# Changing a minibinder against Rho termination protein

The target is Rho termination protein from an unclassified Acidobacteriota bacterium, or possibly one domain of it. The binding site lies along a helical surface near its C-terminal end.

Target sequence: MEWKDLEKMTVLKLREEALKFPEIEGVHGKNKEQLMDELAKSLGIEKPHVHFAEKVVHTKSDLKHKIKELKTERENVLQAHDHKKLHDVRRQVHKLKHEIRKIEAKAAHS

Starting minibinder, 89 residues: PTYEEALESLLEIARKIAKDPSKELIKKARIAVNEVDDAADEEGMPQSAGDIVFAADDFSYLAGESDDPKEQKRAAKNFLKRAEKILNN

Folding the sequences together gives this model.
Amino acid sequence: MEWKDLEKMTVLKLREEALKFPEIEGVHGKNKEQLMDELAKSLGIEKPHVHFAEKVVHTKSDLKHKIKELKTERENVLQAHDHKKLHDVRRQVHKLKHEIRKIEAKAAHS
Amino acid sequence: PTYEEALESLLEIARKIAKDPSKELIKKARIAVNEVDDAADEEGMPQSAGDIVFAADDFSYLAGESDDPKEQKRAAKNFLKRAEKILNN
Repeated sequence: MEWKDLEKMTVLKLREEALKFPEIEGVHGKNKEQLMDELAKSLGIEKPHVHFAEKVVHTKSDLKHKIKELKTERENVLQAHDHKKLHDVRRQVHKLKHEIRKIEAKAAHS
Repeated sequence: PTYEEALESLLEIARKIAKDPSKELIKKARIAVNEVDDAADEEGMPQSAGDIVFAADDFSYLAGESDDPKEQKRAAKNFLKRAEKILNN
């Protein structure tokens, strides 16, 4: 059984399967995504590395944290006079800020 | 410094490089790019400020990698043209 098989199930069917695992609590209160995550864990199914799932893992908060780290590195690299690294770090900051703006625009149209 | 103050300082450094480049001026440009970027973030400036920082980073890197004053001048002039276009939109 693979992740795709779970995705095709209705929430009712996922709930029926989750009830077979006593370690999964609050089955009736969980949405489809929560049930899929719990079942995959109990069944030993690896969640696929789909490109959208990886990009969604990079939430706004995660991106802001990474930018803060990069800005600290940027100051160290500037003082070390590593011009190539400085350029690389600045481009990474710009890319992450662009991604945050995409997330904000998408949320505003939801 | 404020975003306006930091940006004006960066533009002045770029104007000096466009006329008479030096390693010292290019080093100052690299520092000024950080100051503009940090001020833009602190003040919540729009995407156009980020675009200026991106253009400024390109300029400071290209000028710093070159040993040719003509190329250094060209990089500064191109940045000033891009920045003016962004600011006038």

The site stretches from target K71 to R101, and the binder faces it with helices 2 and 3. All structures and outcomes here come from a predictive model, not from measurement, and real binding may differ.

## Trial 1: D41Q

Binder D41, on helix 2, forms salt bridges with target K71 and K97. Is the D41Q variant predicted to hold onto the target as well as the starting design?

No, it is predicted to hold on less well, and it has no reliable pose. Glutamine can hydrogen-bond but lacks the charge that probably suits these lysines. The starting design remains the current lead.

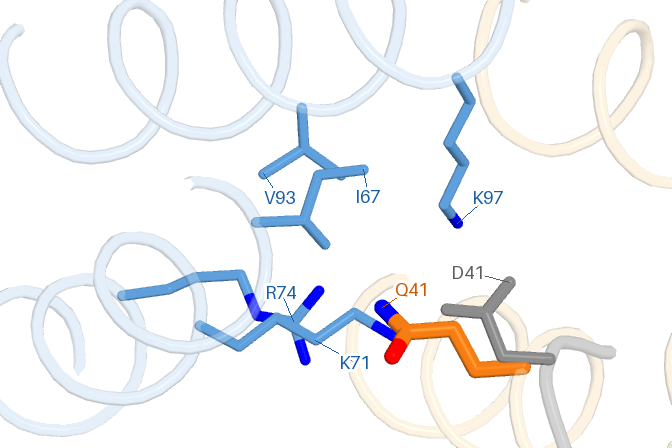
D41Q laid onto the earlier pose near target K71 and K97, with the old side chain gray, the new one orange and target residues blue. In every panel, a dashed line is a polar contact in that particular model; the description keeps to bonds found in a majority of the models.

## Trial 2: R30K+N34Y

On helix 2, binder R30 packs against and hydrogen-bonds to target H83, and has a backbone hydrogen bond with R90. Binder N34 rests on target R74 and hydrogen-bonds to R74, E75 and R90. How is predicted binding affected by R30K+N34Y?

Negatively, and the binder's placement is uncertain. A bulky tyrosine may disrupt asparagine's polar network, though either change could be responsible. Neither is kept.

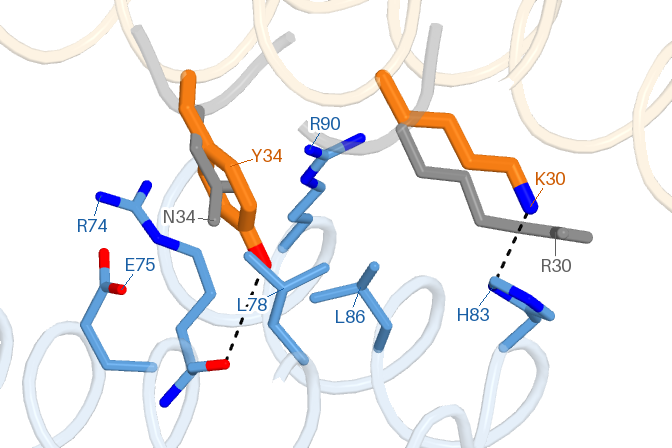
R30K+N34Y near target R74, E75, H83 and R90.

## Trial 3: Y61D

Binder Y61, on helix 3, lies against target H83 and H87. Is modelled binding diminished in the Y61D variant?

Yes, it is diminished, and no dependable pose emerges. A short, charged aspartate probably cannot replace a ring's packing against histidine. The current lead stands.

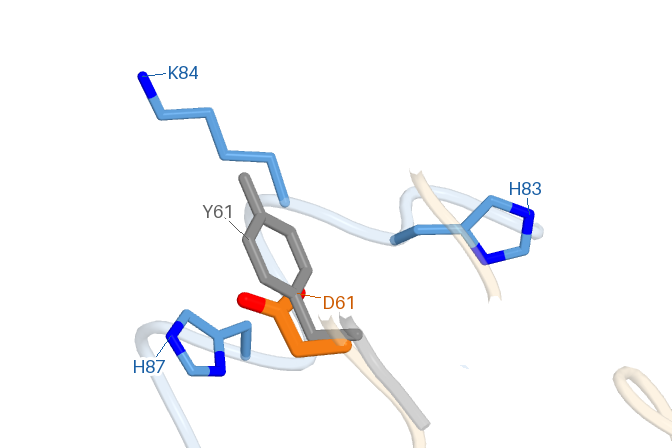
Y61D laid onto the earlier pose beside target H83, K84 and H87.

## Trial 4: Y61H

The same binder tyrosine, against target H83 and H87, now becomes histidine. In which direction does Y61H push predicted binding?

Sharply upward. Binder H61 packs against target H87 alone, while binder D57 gains a salt bridge to target R91 and binder S60 a hydrogen bond to target R90. The smaller ring may preserve packing while letting helix 3 settle against these arginines. This variant becomes the current lead.

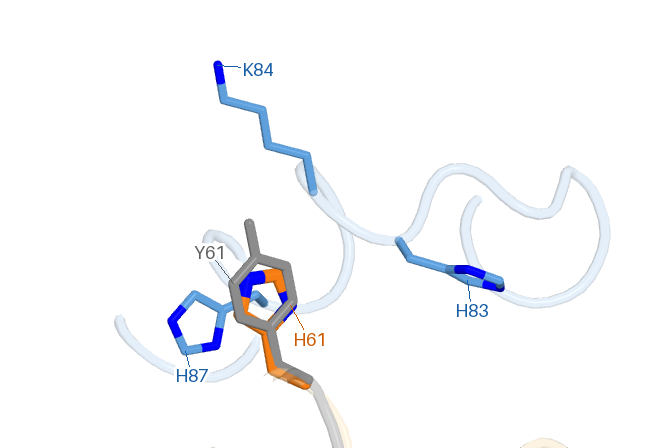
Y61H near target H83, K84 and H87, with the old binder laid onto the new pose.

## Trial 5: K27F

Binder K27, on helix 2, has no stable contact with the target. Is K27F expected to improve binding, or to be a liability?

Neither; it comes out about neutral. The phenylalanine reaches target L78 and H81, and binder R30 gains packing against target L86. These extra contacts bring no clear benefit, and the change is not kept.

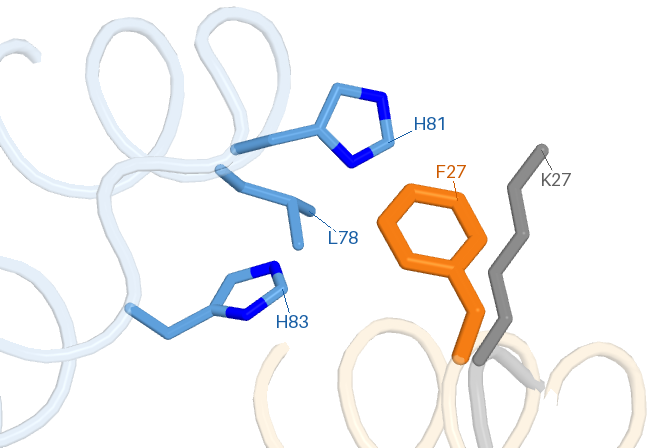
K27F beside target L78, H81 and H83.

## Trial 6: D37K

Binder D37, on helix 2, makes salt bridges to target R74 and K97. What is D37K likely to do to binding?

It is predicted to diminish it greatly, leaving no trustworthy pose. Reversing the charge probably turns attraction to both basic residues into repulsion. The current lead keeps D37.

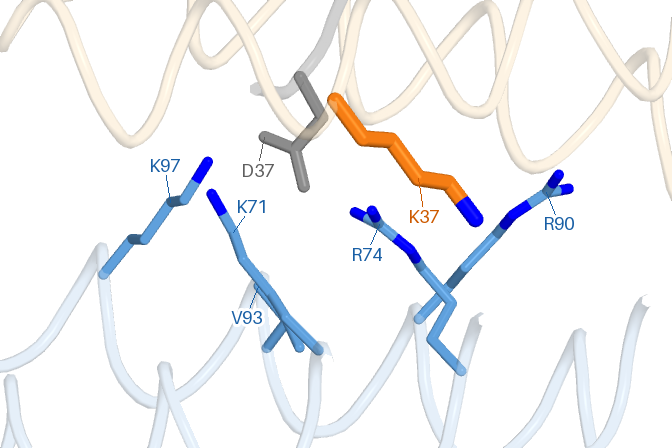
D37K laid onto the earlier pose among target K71, R74, R90 and K97.

## Trial 7: V33A+F54E+E71K

Binder V33, on helix 2, packs against target R90, and binder F54, on helix 3, against target R91 and H94. Binder E71, on helix 4, makes no lasting contact. Does V33A+F54E+E71K still hold on as well in the model?

No, it holds on far less well there, and cannot be placed with confidence. Lost nonpolar packing on both interface helices is a plausible cause, but the three effects cannot be separated. All are dropped.

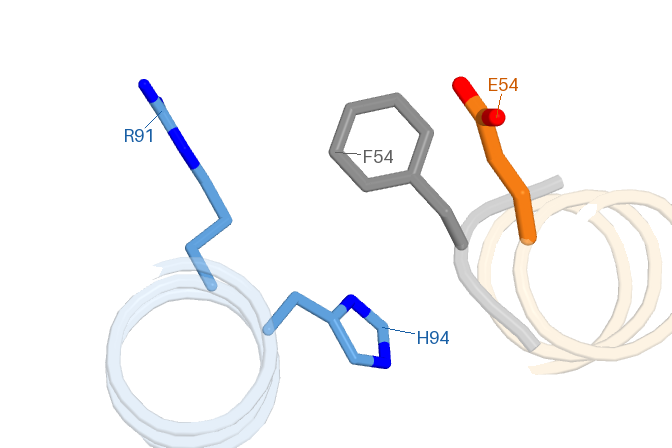
F54E beside target R91 and H94.

## Trial 8: R30Y+F54Q

Binder R30 contacts target H83 and R90, while binder F54 covers target R91 and H94. How does R30Y+F54Q affect computed binding?

Negatively. Binder Y30 keeps arginine's contacts and adds packing against target L78 and L86. Binder Q54, however, only grazes target H94, and binder D57 loses its salt bridge to target R91. The contacts point toward the missing ring at position 54, without isolating it. The current lead stands.

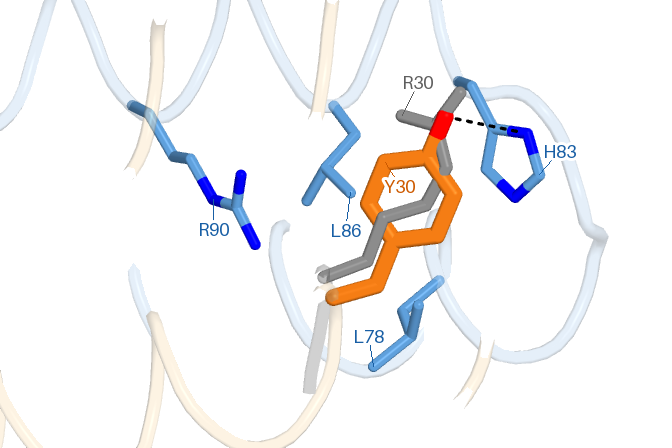
R30Y among target L78, H83, L86 and R90.

## Trial 9: N34D

In the current lead, binder N34 rests on target R74 and hydrogen-bonds to E75 and R90. Is predicted binding diminished by N34D?

Yes, even though the aspartate forms salt bridges with target R74 and R90. The hydrogen bond to target E75 disappears. An amide can both donate and accept hydrogen bonds, so it probably suits this mixed patch better than an acid near a glutamate. Binder N34 stays.

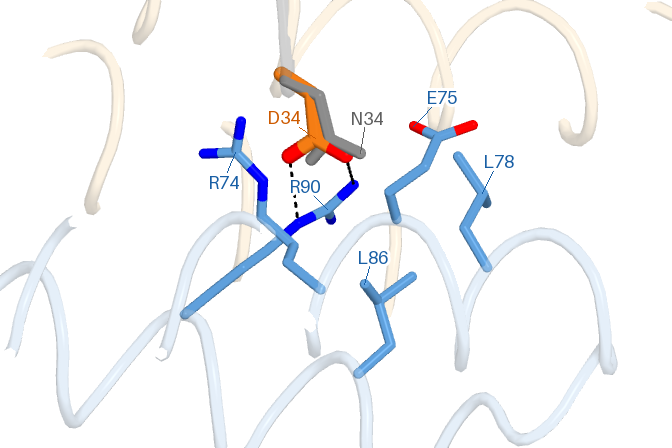
N34D near target R74, E75 and R90.

## Trial 10: F54K

Binder F54, lying against target R91 and H94, now changes alone. Which way does F54K push modelled binding?

Downward. The lysine still packs against target H94, but contact with target R91 is lost, including the salt bridges from binder D57 and D58. The ring may hold that arginine within reach of the acids, whereas a positive charge would repel it. The change is discarded.

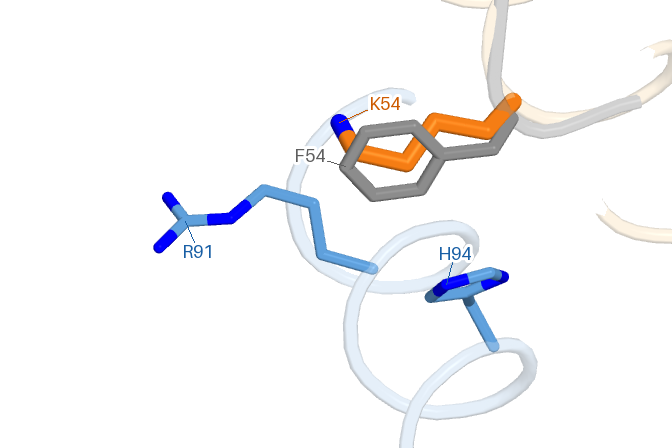
F54K beside target R91 and H94.

## Trial 11: N34Y+S60Q+H61L

Binder N34 contacts target R74, E75 and R90. On helix 3, binder S60 hydrogen-bonds to target R90 and binder H61 leans on target H87. Does N34Y+S60Q+H61L improve predicted binding, or is it a liability?

It is a large liability, with no reliable pose to inspect. Larger side chains at binder positions 34 and 60 may crowd target R90, and leucine removes a ring, but no single cause is established. The current lead stands.

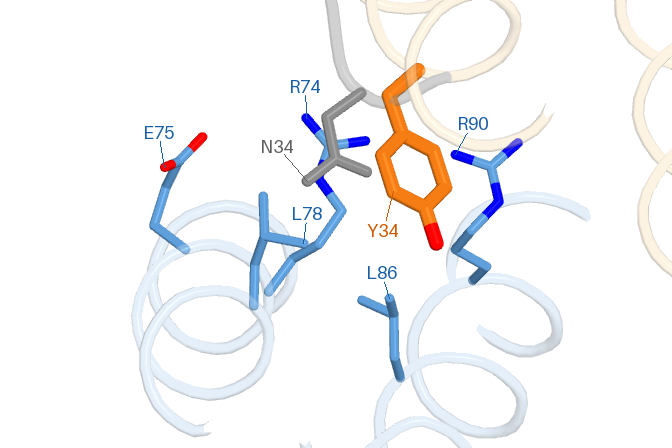
N34Y near target R74, E75 and R90.

## Trial 12: M45D+F54Y

Binder M45, in the loop between helices 2 and 3, has no consistent target contact, and binder F54 packs against target R91 and H94. What is M45D+F54Y likely to do to binding?

It is predicted to enhance it greatly. Binder D45 packs against target K97, forms salt bridges with K97 and R101, and has a backbone hydrogen bond with R101. Binder Y54 preserves the ring's contacts, while binder Q47 stops packing against target R101. The new charge pairs are the likeliest explanation, although tyrosine may contribute. Both changes enter the current lead.

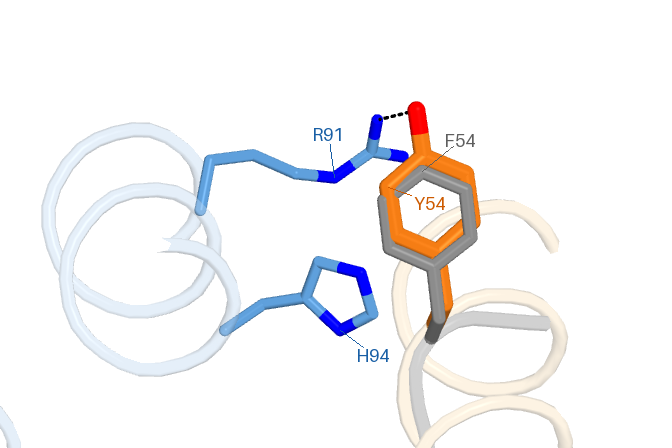
F54Y beside target R91 and H94.

## Trial 13: D41L+S60L

Binder D41 pairs with target K71 and K97, and binder S60 hydrogen-bonds to target R90. Is D41L+S60L expected to hold onto the target as well as before?

No, its predicted hold is far weaker and its pose unresolved. Leucine side chains can make neither interaction, and probably leave charged target groups without partners. Neither change is kept.

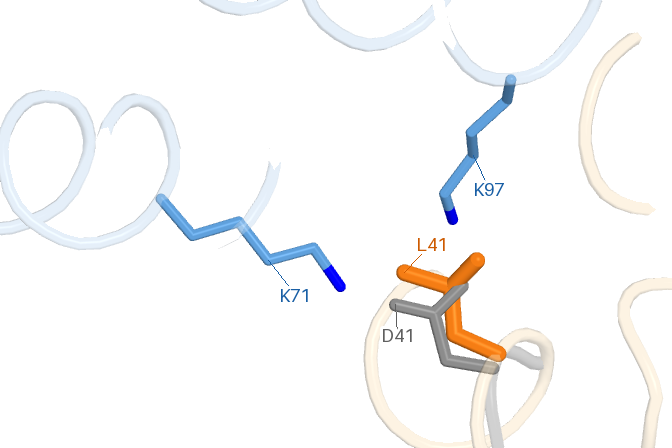
D41L laid onto the earlier pose near target K71 and K97.

## Trial 14: I13T+K27F+K28E

Binder I13, on helix 1, and K27 and K28, on helix 2, all lack stable target contacts. How is modelled binding affected by I13T+K27F+K28E?

Negatively. Binder F27 again meets target L78 and H81, and the other two still make no lasting contact, so the interface does not explain the decline. Threonine might disturb the binder's own packing, but that is conjecture. The current lead stands.

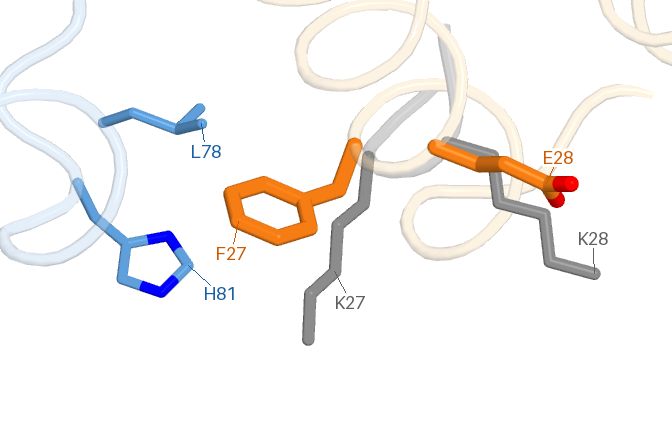
K27F+K28E with target L78 and H81.

## Trial 15: E42A

Binder E42, on helix 2, has no steady partner on the target. Is computed binding diminished in the E42A variant?

No, it is essentially undiminished. Alanine finds no partner either, which suggests that an acid matters mainly where it meets a target base. With no gain, the change is not carried forward.

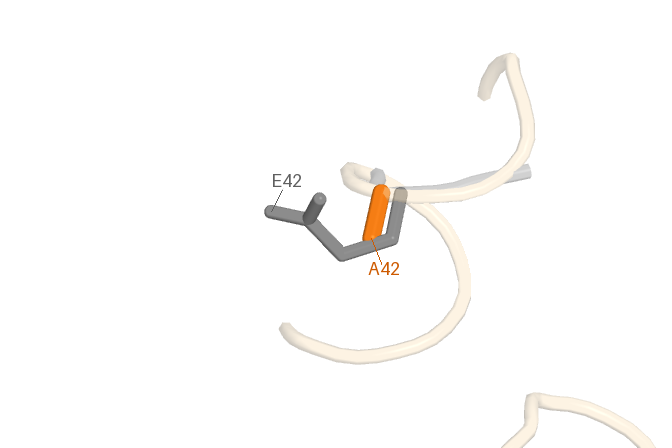
E42A, with no target residue close enough to be drawn.

## Trial 16: R30N+D45L+D57H

Binder R30 contacts target H83 and R90, and binder D45 bridges target K97 and R101. Binder D57, on helix 3, hydrogen-bonds to target H87 and pairs with R90 and R91. In which direction does R30N+D45L+D57H push predicted binding?

Steeply downward. Binder N30 leaves target H83, touching L78 and hydrogen-bonding to R90. Binder L45 disengages, binder H57 merely packs against target R90, and binder D58 loses its salt bridge to target R91. Removing two well-placed acids probably accounts for much of the drop. All three changes are discarded.

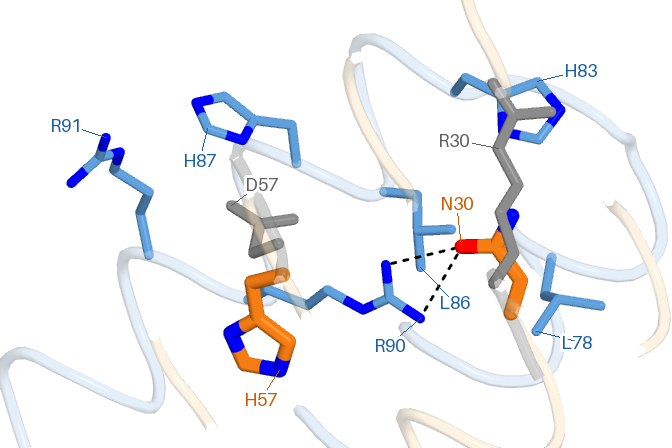
R30N+D57H near target H83, H87, R90 and R91.

## Trial 17: D57R

Binder D57, the partner of target H87, R90 and R91, now changes alone. Is D57R predicted to improve binding, or to be a liability?

It is a severe liability, and the model finds no convincing pose. An arginine facing two target arginines probably replaces salt bridges with repulsion and crowding. The current lead keeps D57.

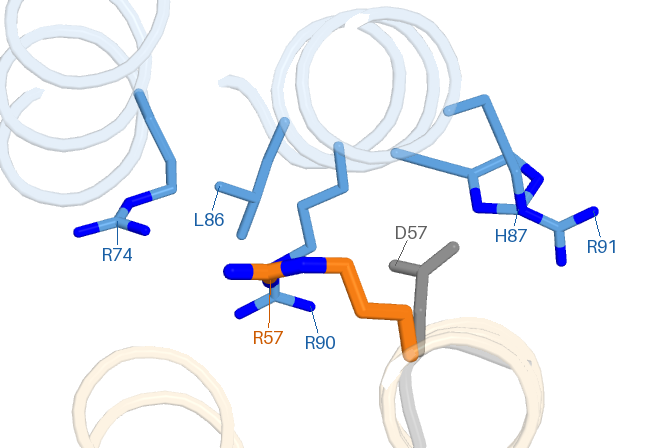
D57R laid onto the earlier pose near target H87, R90 and R91.

## Trial 18: R30N+D45M+Y54E

Binder R30 meets target H83 and R90, binder D45 pairs with target K97 and R101, and binder Y54 covers target R91 and H94. What is R30N+D45M+Y54E likely to do to binding?

It is expected to diminish it greatly. Binder N30 again trades target H83 for L78, binder M45 makes no stable contact, and binder E54 touches only target H94. Binder Q47 gains a hydrogen bond to target R101, but binder D57 and D58 both lose target R91, and the former also loses its hydrogen bond to target H87. Losing the loop acid and the ring together is the probable cause. The current lead stands.

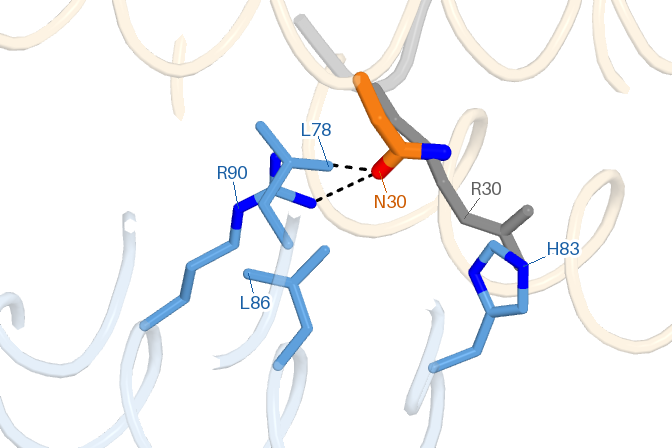
R30N among target L78, H83, L86 and R90.

## Trial 19: K28E+R30L+E43L

On helix 2, binder K28 and E43 have no lasting target contacts, while binder R30 packs against and hydrogen-bonds to target H83. Is K28E+R30L+E43L predicted to hold on as well as before?

Yes, and even better. Binder L30 gives up the hydrogen bond to target H83 but keeps the packing, along with the backbone hydrogen bond with R90. Binder Q47 regains packing against target R101, and binder D57 adds packing against target H87. Leucine may suit this partly nonpolar end of the site, though the other changes could act indirectly. All three join the current lead.

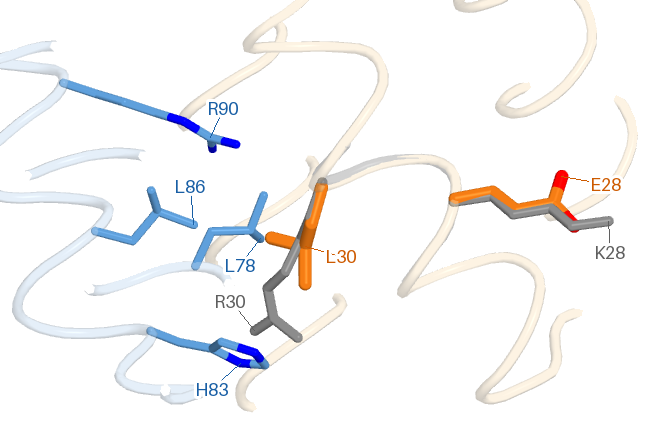
K28E+R30L with target L78, H83, L86 and R90.

## K28E+R30L+E43L+M45D+F54Y+Y61H

The best design combines the changes from trials 4, 12 and 19. It is predicted to bind far better than the start, with a confidently modelled interface.

Final sequence: PTYEEALESLLEIARKIAKDPSKELIKEALIAVNEVDDAADELGDPQSAGDIVYAADDFSHLAGESDDPKEQKRAAKNFLKRAEKILNN

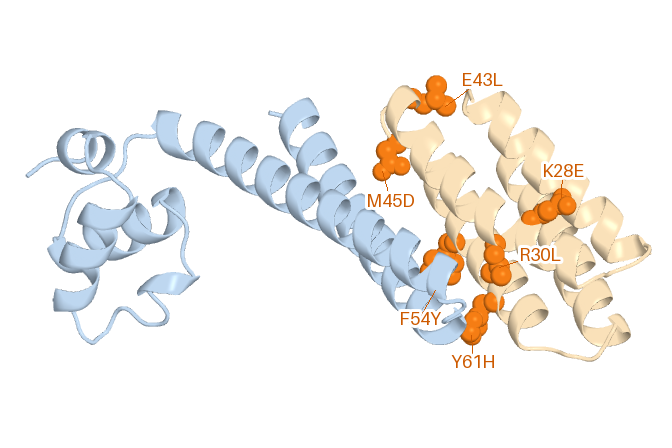
The whole final complex, with the target pale blue, the binder pale orange and side chains that differ from the start as orange spheres.

## What this target wants from a binder

The predictions favor acids placed directly against the target's lysines and arginines. Binder D37, D38, D41 and D45 meet the stretch formed by target K71, R74, K97 and R101, while binder D57 and D58 serve the R90 and R91 patch. Single changes support binder D37, D41 and D57 most directly.

They also favor rings at two binder positions: phenylalanine or tyrosine at 54, against target R91 and H94, and the compact histidine at 61, against target H87. A neutral amide suits binder position 34, beside target E75. Binder V33 and S60 contact target R90 and binder L30 rests on target H83, although none of these three is tested alone.

The predictions argue against neutralizing or reversing the paired acids, removing either ring, or adding negative charge indiscriminately, as binder N34D and Y61D show. Extra contacts alone, like those from binder F27, are not enough to improve predicted binding.